Mutating a nanobody against a CRISPR-associated protein

The target is a CRISPR-associated protein from Eubacteriaceae: MSVFLNVSNHSSRQWSNKQRAEAEKYGKIVDIRFPPVPADISAEEVKKIAKRTFEVICQYDCSVVMLQGEFTLTYHLVNLLKQAGIRVVAACSDRQATEQVDEDGNSIKCSQFTFVQFREY

The starting binder is a nanobody, numbered sequentially along its chain: QVQLVESGGGLVQPGRSLRLSCAASGYGSGFRYTAWYRQAPGKQRELVASIFRNGFTDYADSVKGRFTISRDNGKNTVYLQMNSLKPEDTAVYYCNVGSLQYWGQGTQVTVSS

Predicted complex (target, then binder):
Amino acid sequence: MSVFLNVSNHSSRQWSNKQRAEAEKYGKIVDIRFPPVPADISAEEVKKIAKRTFEVICQYDCSVVMLQGEFTLTYHLVNLLKQAGIRVVAACSDRQATEQVDEDGNSIKCSQFTFVQFREY
Amino acid sequence: QVQLVESGGGLVQPGRSLRLSCAASGYGSGFRYTAWYRQAPGKQRELVASIFRNGFTDYADSVKGRFTISRDNGKNTVYLQMNSLKPEDTAVYYCNVGSLQYWGQGTQVTVSS
């Protein structure tokens, strides 16, 4: 049974109903946390993390991988997944900034995100 | 039931070659992913080489240039050609088809004078 693999910092339980329903068209959703990427490690160390993460992903019979997280790891992991013929996507959302006034009369800015689609890398 | 049978291991001198085979049954037209792992005594199992249905291959740095993974069209058999063997290649070699539950019994490779 193929799965939809969520490799990100957010559990699929935190997704909107629309996003979960769209993912479920590809299979049952399985969450894998996006690996931590410490700011002080080298580019070569990031490549090693990407290779290890790719190996973990390959243990799943997945039809699609959603991948969102730290830029440099994401770049290497996308390249590996595409070379292996594994579909990899990102969640695309509209950002709507709103302005609200707090109890003290200060202006604050808020952002709302609405899932639109999964887009292939 | 998926069944994996590794074969081709043996005792060889450094610098020699061996060819391992992984025969899989219980799946239809083959696997998206097949890999060779190895485990030396007292060490954790490590990935050696992998091959995907589209032909993409990947190798551990320690074997790159010496080992070649391949598969036989239509037979669900994956091979590992191991050239220029070194004593540090001594291990039990296992194949896996992208499932943590499906490990073969392994085949012993010993590289020694």
């Amino acid at each position: 049974m193929s799965v939809f693999l969520n490799v990100s910092n957010h559990s699929s339980r935190q997704w909107s109903n629309k996003q979960r329903a769209e993912a479920e068209k590809y299979g049952k959703i399985v969450d894998i946390r996006f690996p931590p990427v410490p700011a002080d490690i080298s580019a070569e160390e990031v490549k090693k993390i990407a290779k290890r993460t790719f190996e973990v992903i390959c243990q799943y019979d997945c039809s699609v991988v959603m991948l969102q997280g730290e830029f440099t790891l994401t770049y290497h992991l996308v390249n590996l997944l595409k070379q292996a013929g594994i579909r990899v996507v990102a969640a695309c959302s509209d950002r709507q900034a709103t302005e609200q006034v707090d109890e003290d009369g200060n202006s604050i800015k808020c952002s709302q995100f609405t899932f639109v689609q999964f887009r292939e890398y | 039931q998926v069944q994996l049978v590794e074969s081709g291991g043996g005792l060889v001198q450094p610098g020699r070659s061996l060819r391992l085979s992984c025969a899989a049954s219980g799946y239809g037209s083959g696997f998206r992913y097949t890999a060779w792992y190895r485990q030396a005594p007292g060490k954790q199992r490590e990935l050696v080489a992998s091959i995907f249905r589209n032909g993409f291959t990947d190798y551990a740095d320690s074997v790159k240039g010496r080992f070649t993974i391949s598969r036989d069209n239509g037979k669900n058999t994956v091979y590992l050609q191991m050239n220029s063997l070194k004593p540090e290649d001594t291990a039990v070699y296992y194949c896996n088809v992208g499932s943590l539950q499906y490990w073969g019994q392994g085949t012993q490779v010993t590289v020694s004078s």

All structures and binding changes here are computational predictions, not laboratory observations.

Will Tyr33→Asp and Phe52→Ile let the binder engage the target more strongly? Prediction: No, far less strongly. In the starting design, Tyr33 in the CDR1 loop rests on target Cys58, while Phe52 in CDR2 lies against target Phe54, Cys58 and Ala84. The mutant loses both rings and has no reliable bound structure, and the blame cannot be divided between its mutations.

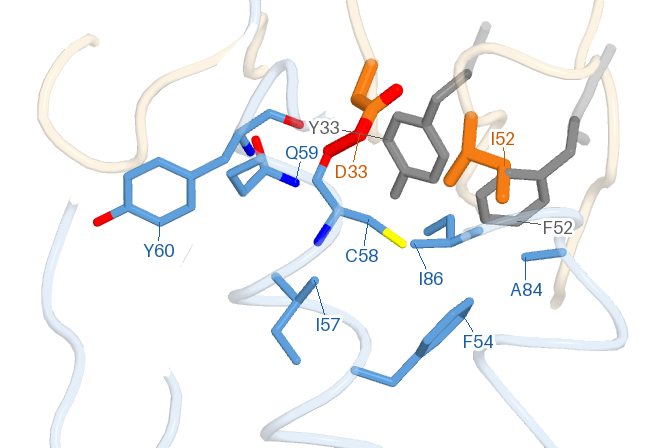
Phe52→Ile and Tyr33→Asp, with old side chains gray, new ones orange, and target residues including Phe54, Cys58 and Ala84 blue. Here and below, any dashes link polar atoms that lie close in one sampled model; the text counts only contacts that most of the models share.

How does Thr34→Gln fare against the starting design? Prediction: It fares better. Neither side chain at this CDR1 position keeps steady contact with the target, but binder Asn96 gains a hydrogen bond to target Gln59, so the benefit may be indirect. This mutant becomes the best design so far.

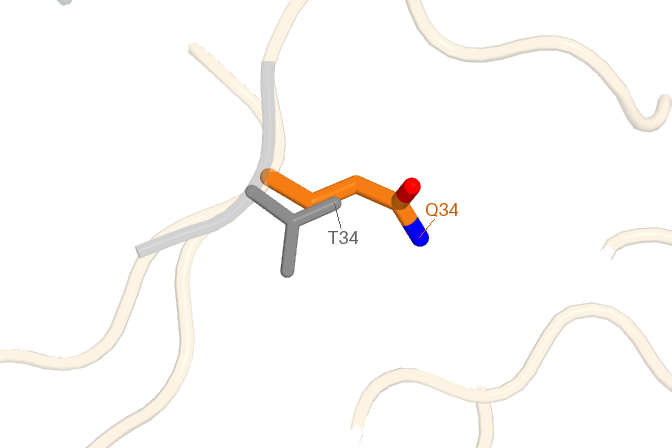
Thr34→Gln, with no target residue close enough to draw.

What do Tyr33→Lys and Phe56→Met do to binding? Prediction: They weaken it greatly. Flexible chains replace the Tyr33 ring on target Cys58 and the CDR2 ring of Phe56 on target Gln83 and Ala84. The mutant cannot be placed confidently, and either mutation could be responsible.

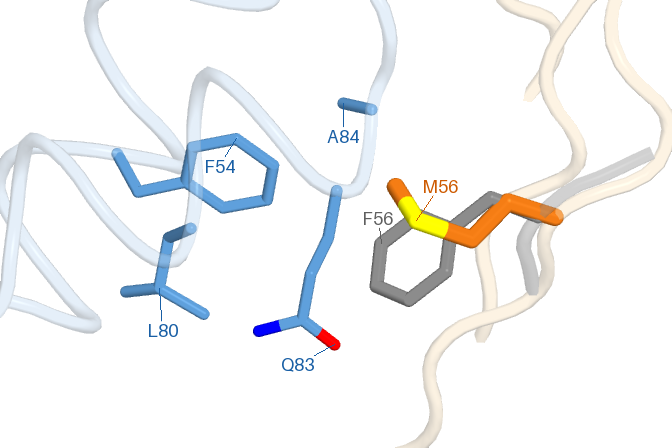
Phe56→Met, overlaid on the earlier pose, near target Phe54, Gln83 and Ala84.

What's the binding verdict on Arg32→Trp? Prediction: Unfavorable, with weaker binding. Arg32 in CDR1 only grazes target Asp61, Cys62 and Ile86. Tryptophan lies against target Gln59, Tyr60 and Asp61 and hydrogen-bonds to the backbone of Cys58 and Tyr60, while the backbone of binder Leu100 bonds to Gln59. These richer contacts do not explain the loss.

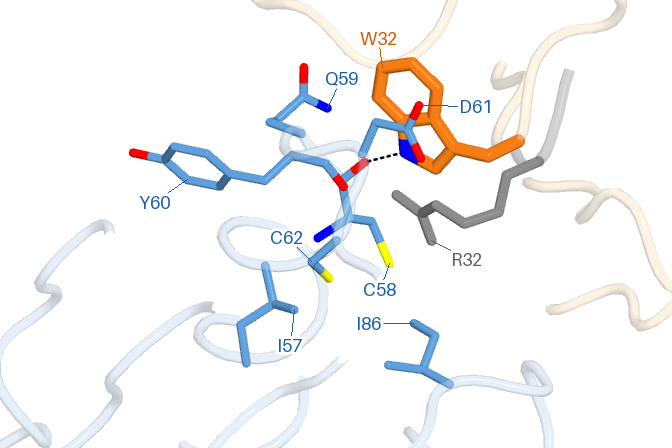
Arg32→Trp beside target Cys58, Gln59, Tyr60 and Asp61.

After Phe52→Gly, does the binder hold the target more or less tightly? Prediction: Much less tightly, with no dependable binding position. Glycine has no side chain to cover target Phe54, Cys58 and Ala84, which suggests that burying this nonpolar patch helps anchor the complex.

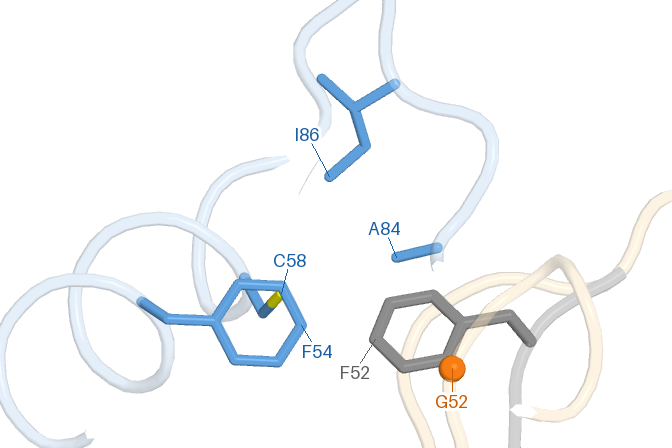
Phe52→Gly facing target Phe54, Cys58, Ala84 and Ile86.

Will Leu100→Ala make the binder engage more strongly? Prediction: No, about as strongly. Leu100 in CDR3 leans on target Gln59, which the shorter alanine hardly reaches. That contact apparently contributes little, and the mutation is not kept.

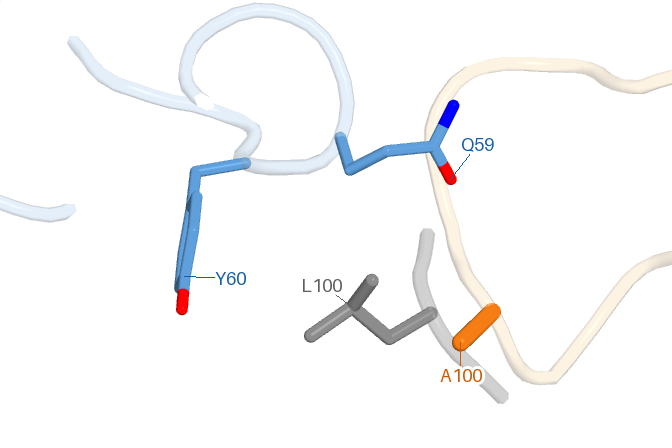
Leu100→Ala near target Gln59 and Tyr60.

How does Asp58→Tyr compare with the best design so far? Prediction: It fares better. Asp58 in CDR2 forms a salt bridge with target Lys51, whereas tyrosine settles against target Phe54 and Glu55 and hydrogen-bonds to the glutamate. A ring with a polar tip seems to suit this mixed helical surface, even though binder Tyr37 and Asn96 lose hydrogen bonds to target Gln59, and binder Tyr59 loses its backbone bond to Lys51. Tyr58 is carried forward with Gln34.

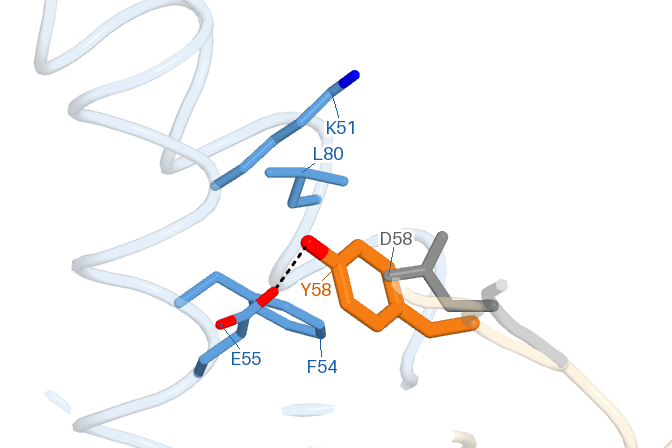
Asp58→Tyr beside target Lys51, Phe54 and Glu55.

What do Phe52→Leu and Ser99→Ile do to binding? Prediction: They weaken it sharply, leaving no trustworthy complex. Ser99 in CDR3 only brushes target Gln59 beforehand, while Phe52 covers the nonpolar patch. Losing the ring is a plausible cause, but the bulkier isoleucine may matter too.

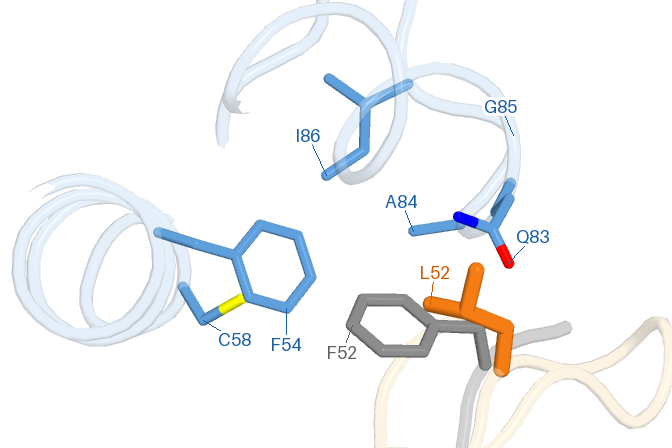
Phe52→Leu, overlaid on the earlier pose, near target Phe54, Cys58 and Ala84.

What's the verdict on Phe56→Leu? Prediction: Unfavorable, with far weaker binding. Phe56 lies across target Gln83 and Ala84 at the end of a helix, and with leucine the binder finds no convincing position. Hydrophobicity alone seems insufficient here, perhaps because the contact needs a broad, flat ring.

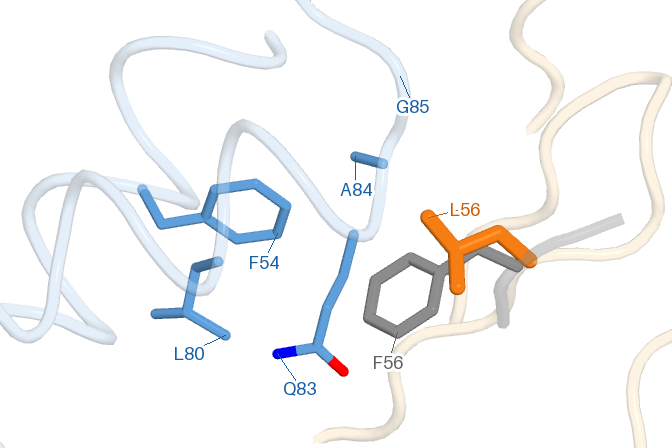
Phe56→Leu, overlaid on the earlier pose, near target Leu80, Gln83 and Ala84.

After Arg32→Asn, is binding tighter or looser? Prediction: Apparently neither. In the best design so far, Arg32 makes a salt bridge with target Asp61 and a hydrogen bond to the backbone of target Cys62. Asparagine makes no lasting contact, while binder Tyr58 gains packing against target Lys51. The arginine's bonds look dispensable, but with nothing gained overall, it stays.

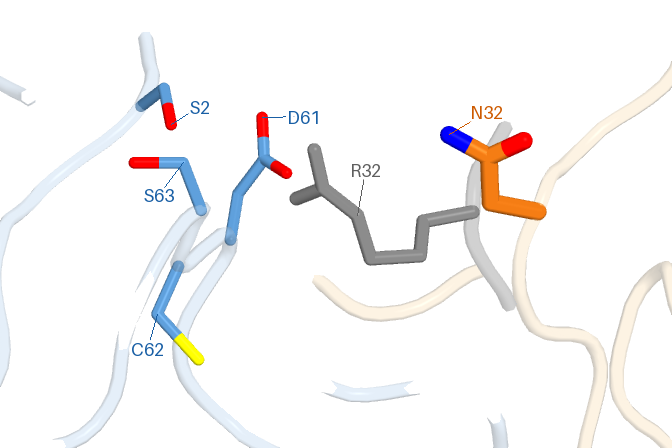
Arg32→Asn near target Asp61, Cys62 and Ser63.

Will Gly28→Ile and Tyr58→Asp give the binder a stronger hold? Prediction: No, a far weaker one. Position 28 in CDR1 has no steady target contact before or after. Asp58 restores the salt bridge to target Lys51, and binder Tyr59 regains its backbone bond there, but tyrosine's contacts with target Phe54 and Glu55 disappear. This agrees with the earlier preference for tyrosine, although Ile28 may add to the loss.

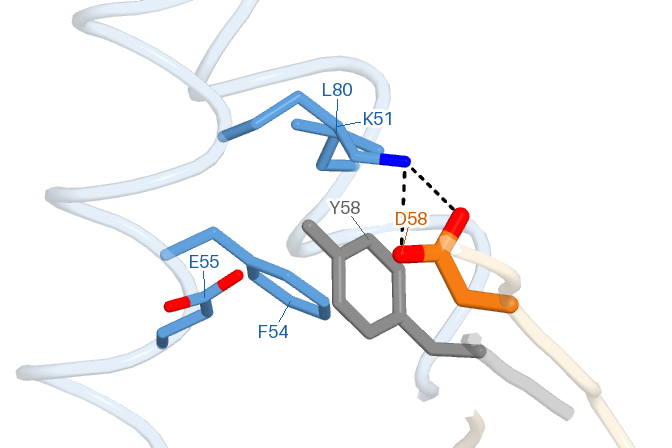
Tyr58→Asp beside target Lys51, Phe54 and Glu55.

How does the Phe56→Ser mutant fare against the best design so far? Prediction: It fares far worse, and its placement is uncertain. Small, polar serine probably cannot replace the surface that phenylalanine lays over target Gln83 and Ala84.

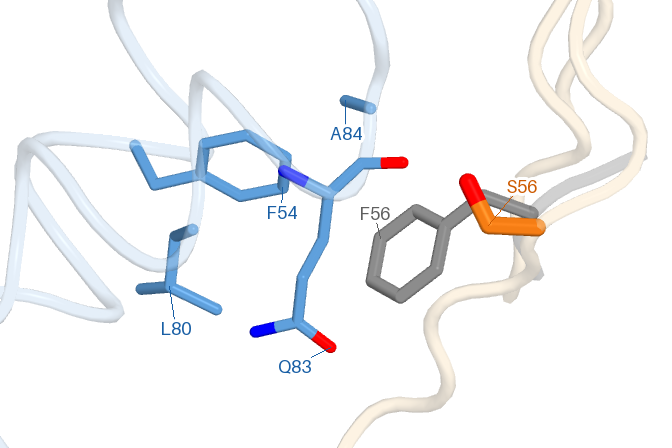
Phe56→Ser, overlaid on the earlier pose, near target Leu80, Gln83 and Ala84.

What does Tyr58→Ile do to binding? Prediction: It weakens binding. Isoleucine still touches target Phe54 but gives up both the packing and the hydrogen bond with Glu55. Binder Tyr37 and Tyr59 recover their bonds to target Gln59 and Lys51, and binder Ser99 meets target Asp61, apparently without making up the difference.

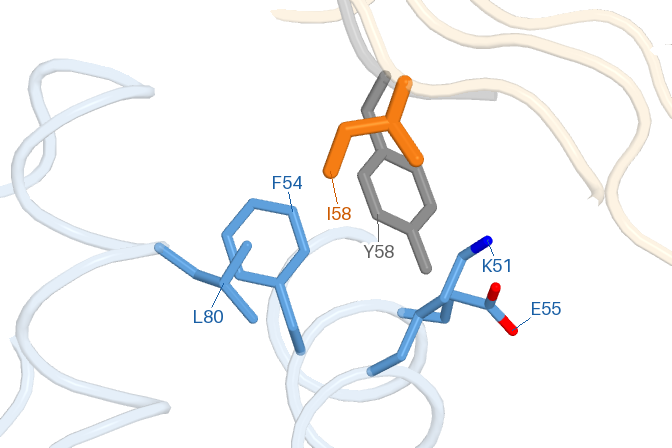
Tyr58→Ile beside target Lys51, Phe54 and Glu55.

What's the binding verdict on Tyr33→Asn with Gly98→Lys? Prediction: Favorable, with stronger binding. Position 33 lets go of target Cys58 and keeps no steady contact. In CDR3, Gly98 shares a backbone-to-backbone hydrogen bond with target Asp61, a residue that lysine only skims. These lost contacts do not explain the gain, and neither mutation can be credited alone. Both join the best design so far.

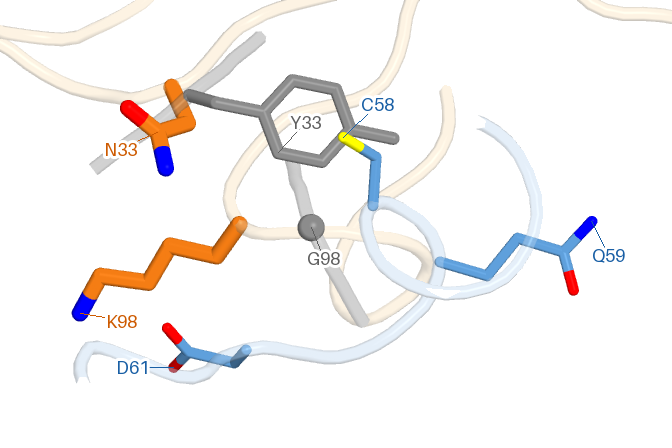
Gly98→Lys and Tyr33→Asn near target Cys58, Gln59 and Asp61.

After Phe52→Leu and Ser99→Val, does the binder hold on more or less tightly? Prediction: Far less tightly. Leucine reaches target Cys58 but misses Phe54 and Ala84. Ser99 by now hydrogen-bonds to the backbone of target Cys58 and Tyr60, whereas valine, lacking a hydroxyl, makes only glancing contact nearby. Binder Asn54 also loses its bond to the backbone of target Gln83. New hydrogen bonds from binder Asn33 to the Cys58 and Tyr60 backbone, and a salt bridge from binder Arg53 to target Asp61, do not compensate.

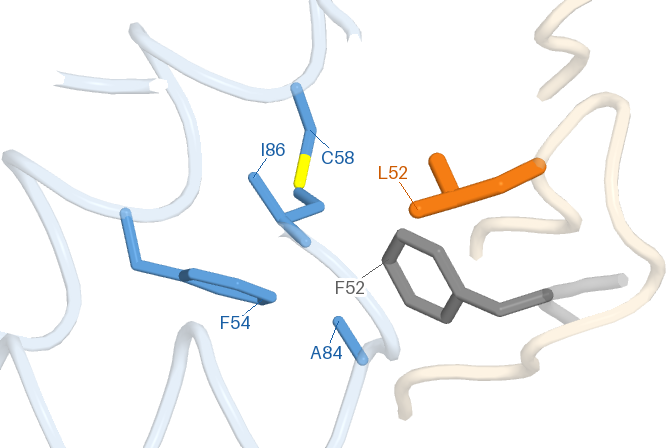
Phe52→Leu facing target Phe54, Cys58, Ala84 and Ile86.

Will Asn54→Pro and Leu100→Arg let the binder engage more strongly? Prediction: No, much less strongly, with no reliable bound structure. Proline cannot donate the hydrogen bond that Asn54 makes to the backbone of target Gln83, and it may distort CDR2. Arginine puts a long, charged chain where leucine meets target Gln59. Their effects cannot be separated.

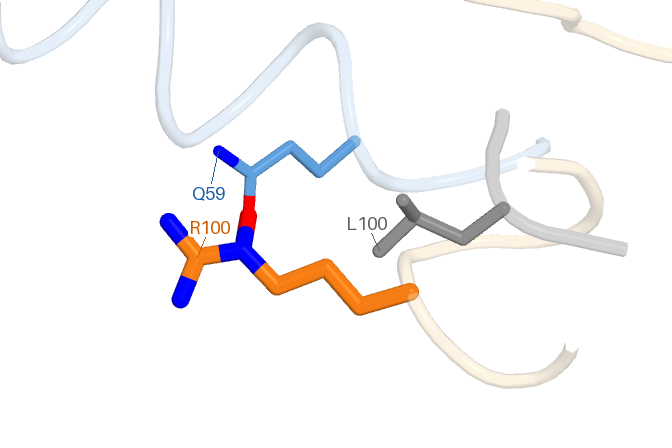
Leu100→Arg beside target Gln59.

How does a mutant with Phe52→Leu and Phe56→Tyr compare with the best design so far? Prediction: It fares far worse. Tyr56 preserves the packing on target Gln83 and Ala84, but Leu52 again keeps only target Cys58. As in the Leu52 and Val99 mutant, binder Asn33 and Arg53 gain bonds while Asn54 loses its own. The repeated pattern points toward Leu52, though it does not prove Tyr56 harmless.

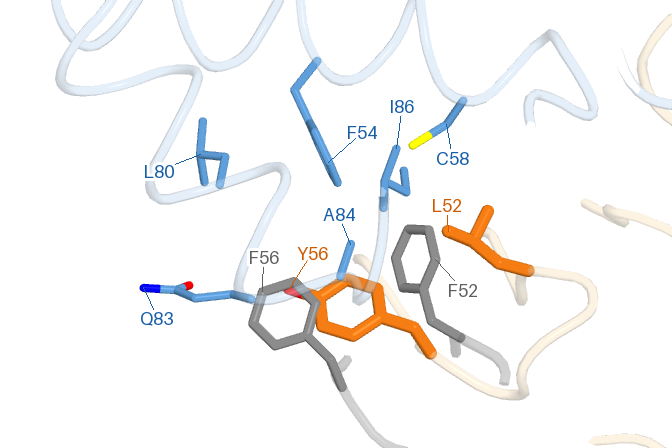
Phe56→Tyr and Phe52→Leu near target Phe54, Cys58, Gln83 and Ala84.

What does Tyr58→Leu do to binding? Prediction: It weakens binding severely. Leucine has neither the ring that rests on target Phe54 and Glu55 nor the hydroxyl to bond with the glutamate. No credible complex emerges, so contacts cannot show why it costs more than isoleucine.

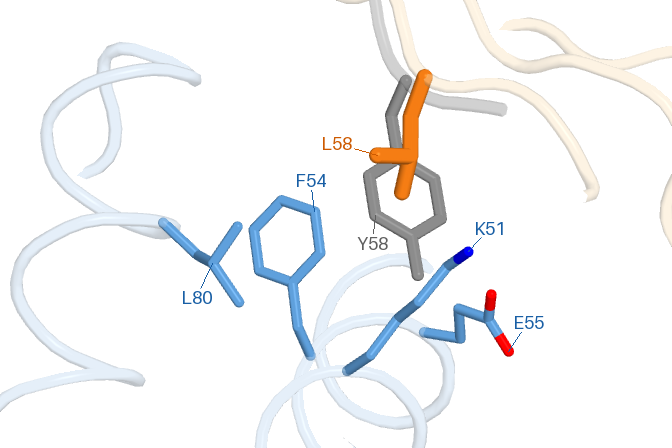
Tyr58→Leu beside target Lys51, Phe54 and Glu55.

What's the verdict on Phe52→His? Prediction: Unfavorable, with much weaker binding and no well-defined placement. Histidine keeps an aromatic ring, but a smaller and more polar one, probably a poor match for target Phe54, Cys58 and Ala84.

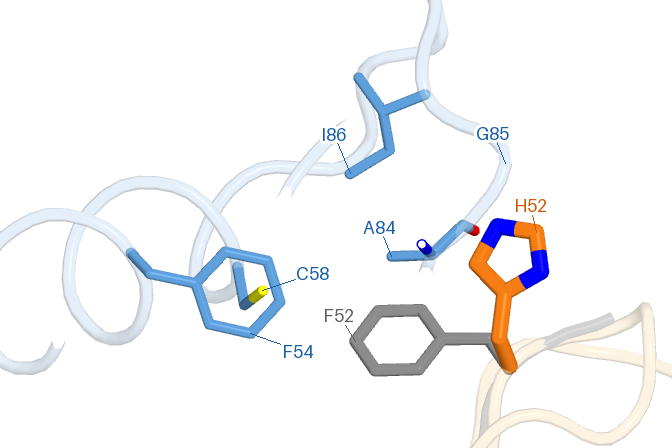
Phe52→His, overlaid on the earlier pose, near target Phe54, Cys58 and Ala84.

The best design overall carries Tyr33→Asn, Thr34→Gln, Asp58→Tyr and Gly98→Lys. Its interface is modelled with confidence, and it is predicted to bind far better than the starting design.

Its sequence is: QVQLVESGGGLVQPGRSLRLSCAASGYGSGFRNQAWYRQAPGKQRELVASIFRNGFTYYADSVKGRFTISRDNGKNTVYLQMNSLKPEDTAVYYCNVKSLQYWGQGTQVTVSS

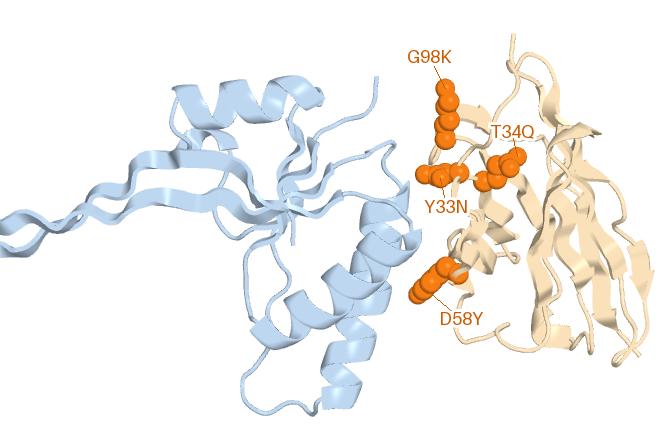
The final complex, with the target pale blue, the binder pale orange and the mutated side chains as orange spheres.

What does this target want from a binder? The predictions favor an aromatic face on CDR2: Phe52 over target Phe54, Cys58 and Ala84, Phe56 across target Gln83 and Ala84, and Tyr58 against target Phe54 and Glu55, with a hydrogen bond to the glutamate. Polar contacts surround these rings in the final model. Binder Asn54 and Ser99 bond to the target's backbone, suggesting a role for small hydrogen-bonding side chains, though neither is mutated alone. In the framework, the binder's own Asp61 pairs with target Lys51, and its Leu47 rests on target Glu55.

The predictions leave some freedom elsewhere, accepting asparagine at binder position 32 and alanine at 100. They also favor Gln34 and the pairing of Asn33 with Lys98, despite little direct contact. They argue against tryptophan at 32, even with its extra contacts, and most strongly against trading the rings at 52, 56 and 58 for smaller side chains, whether polar or aliphatic.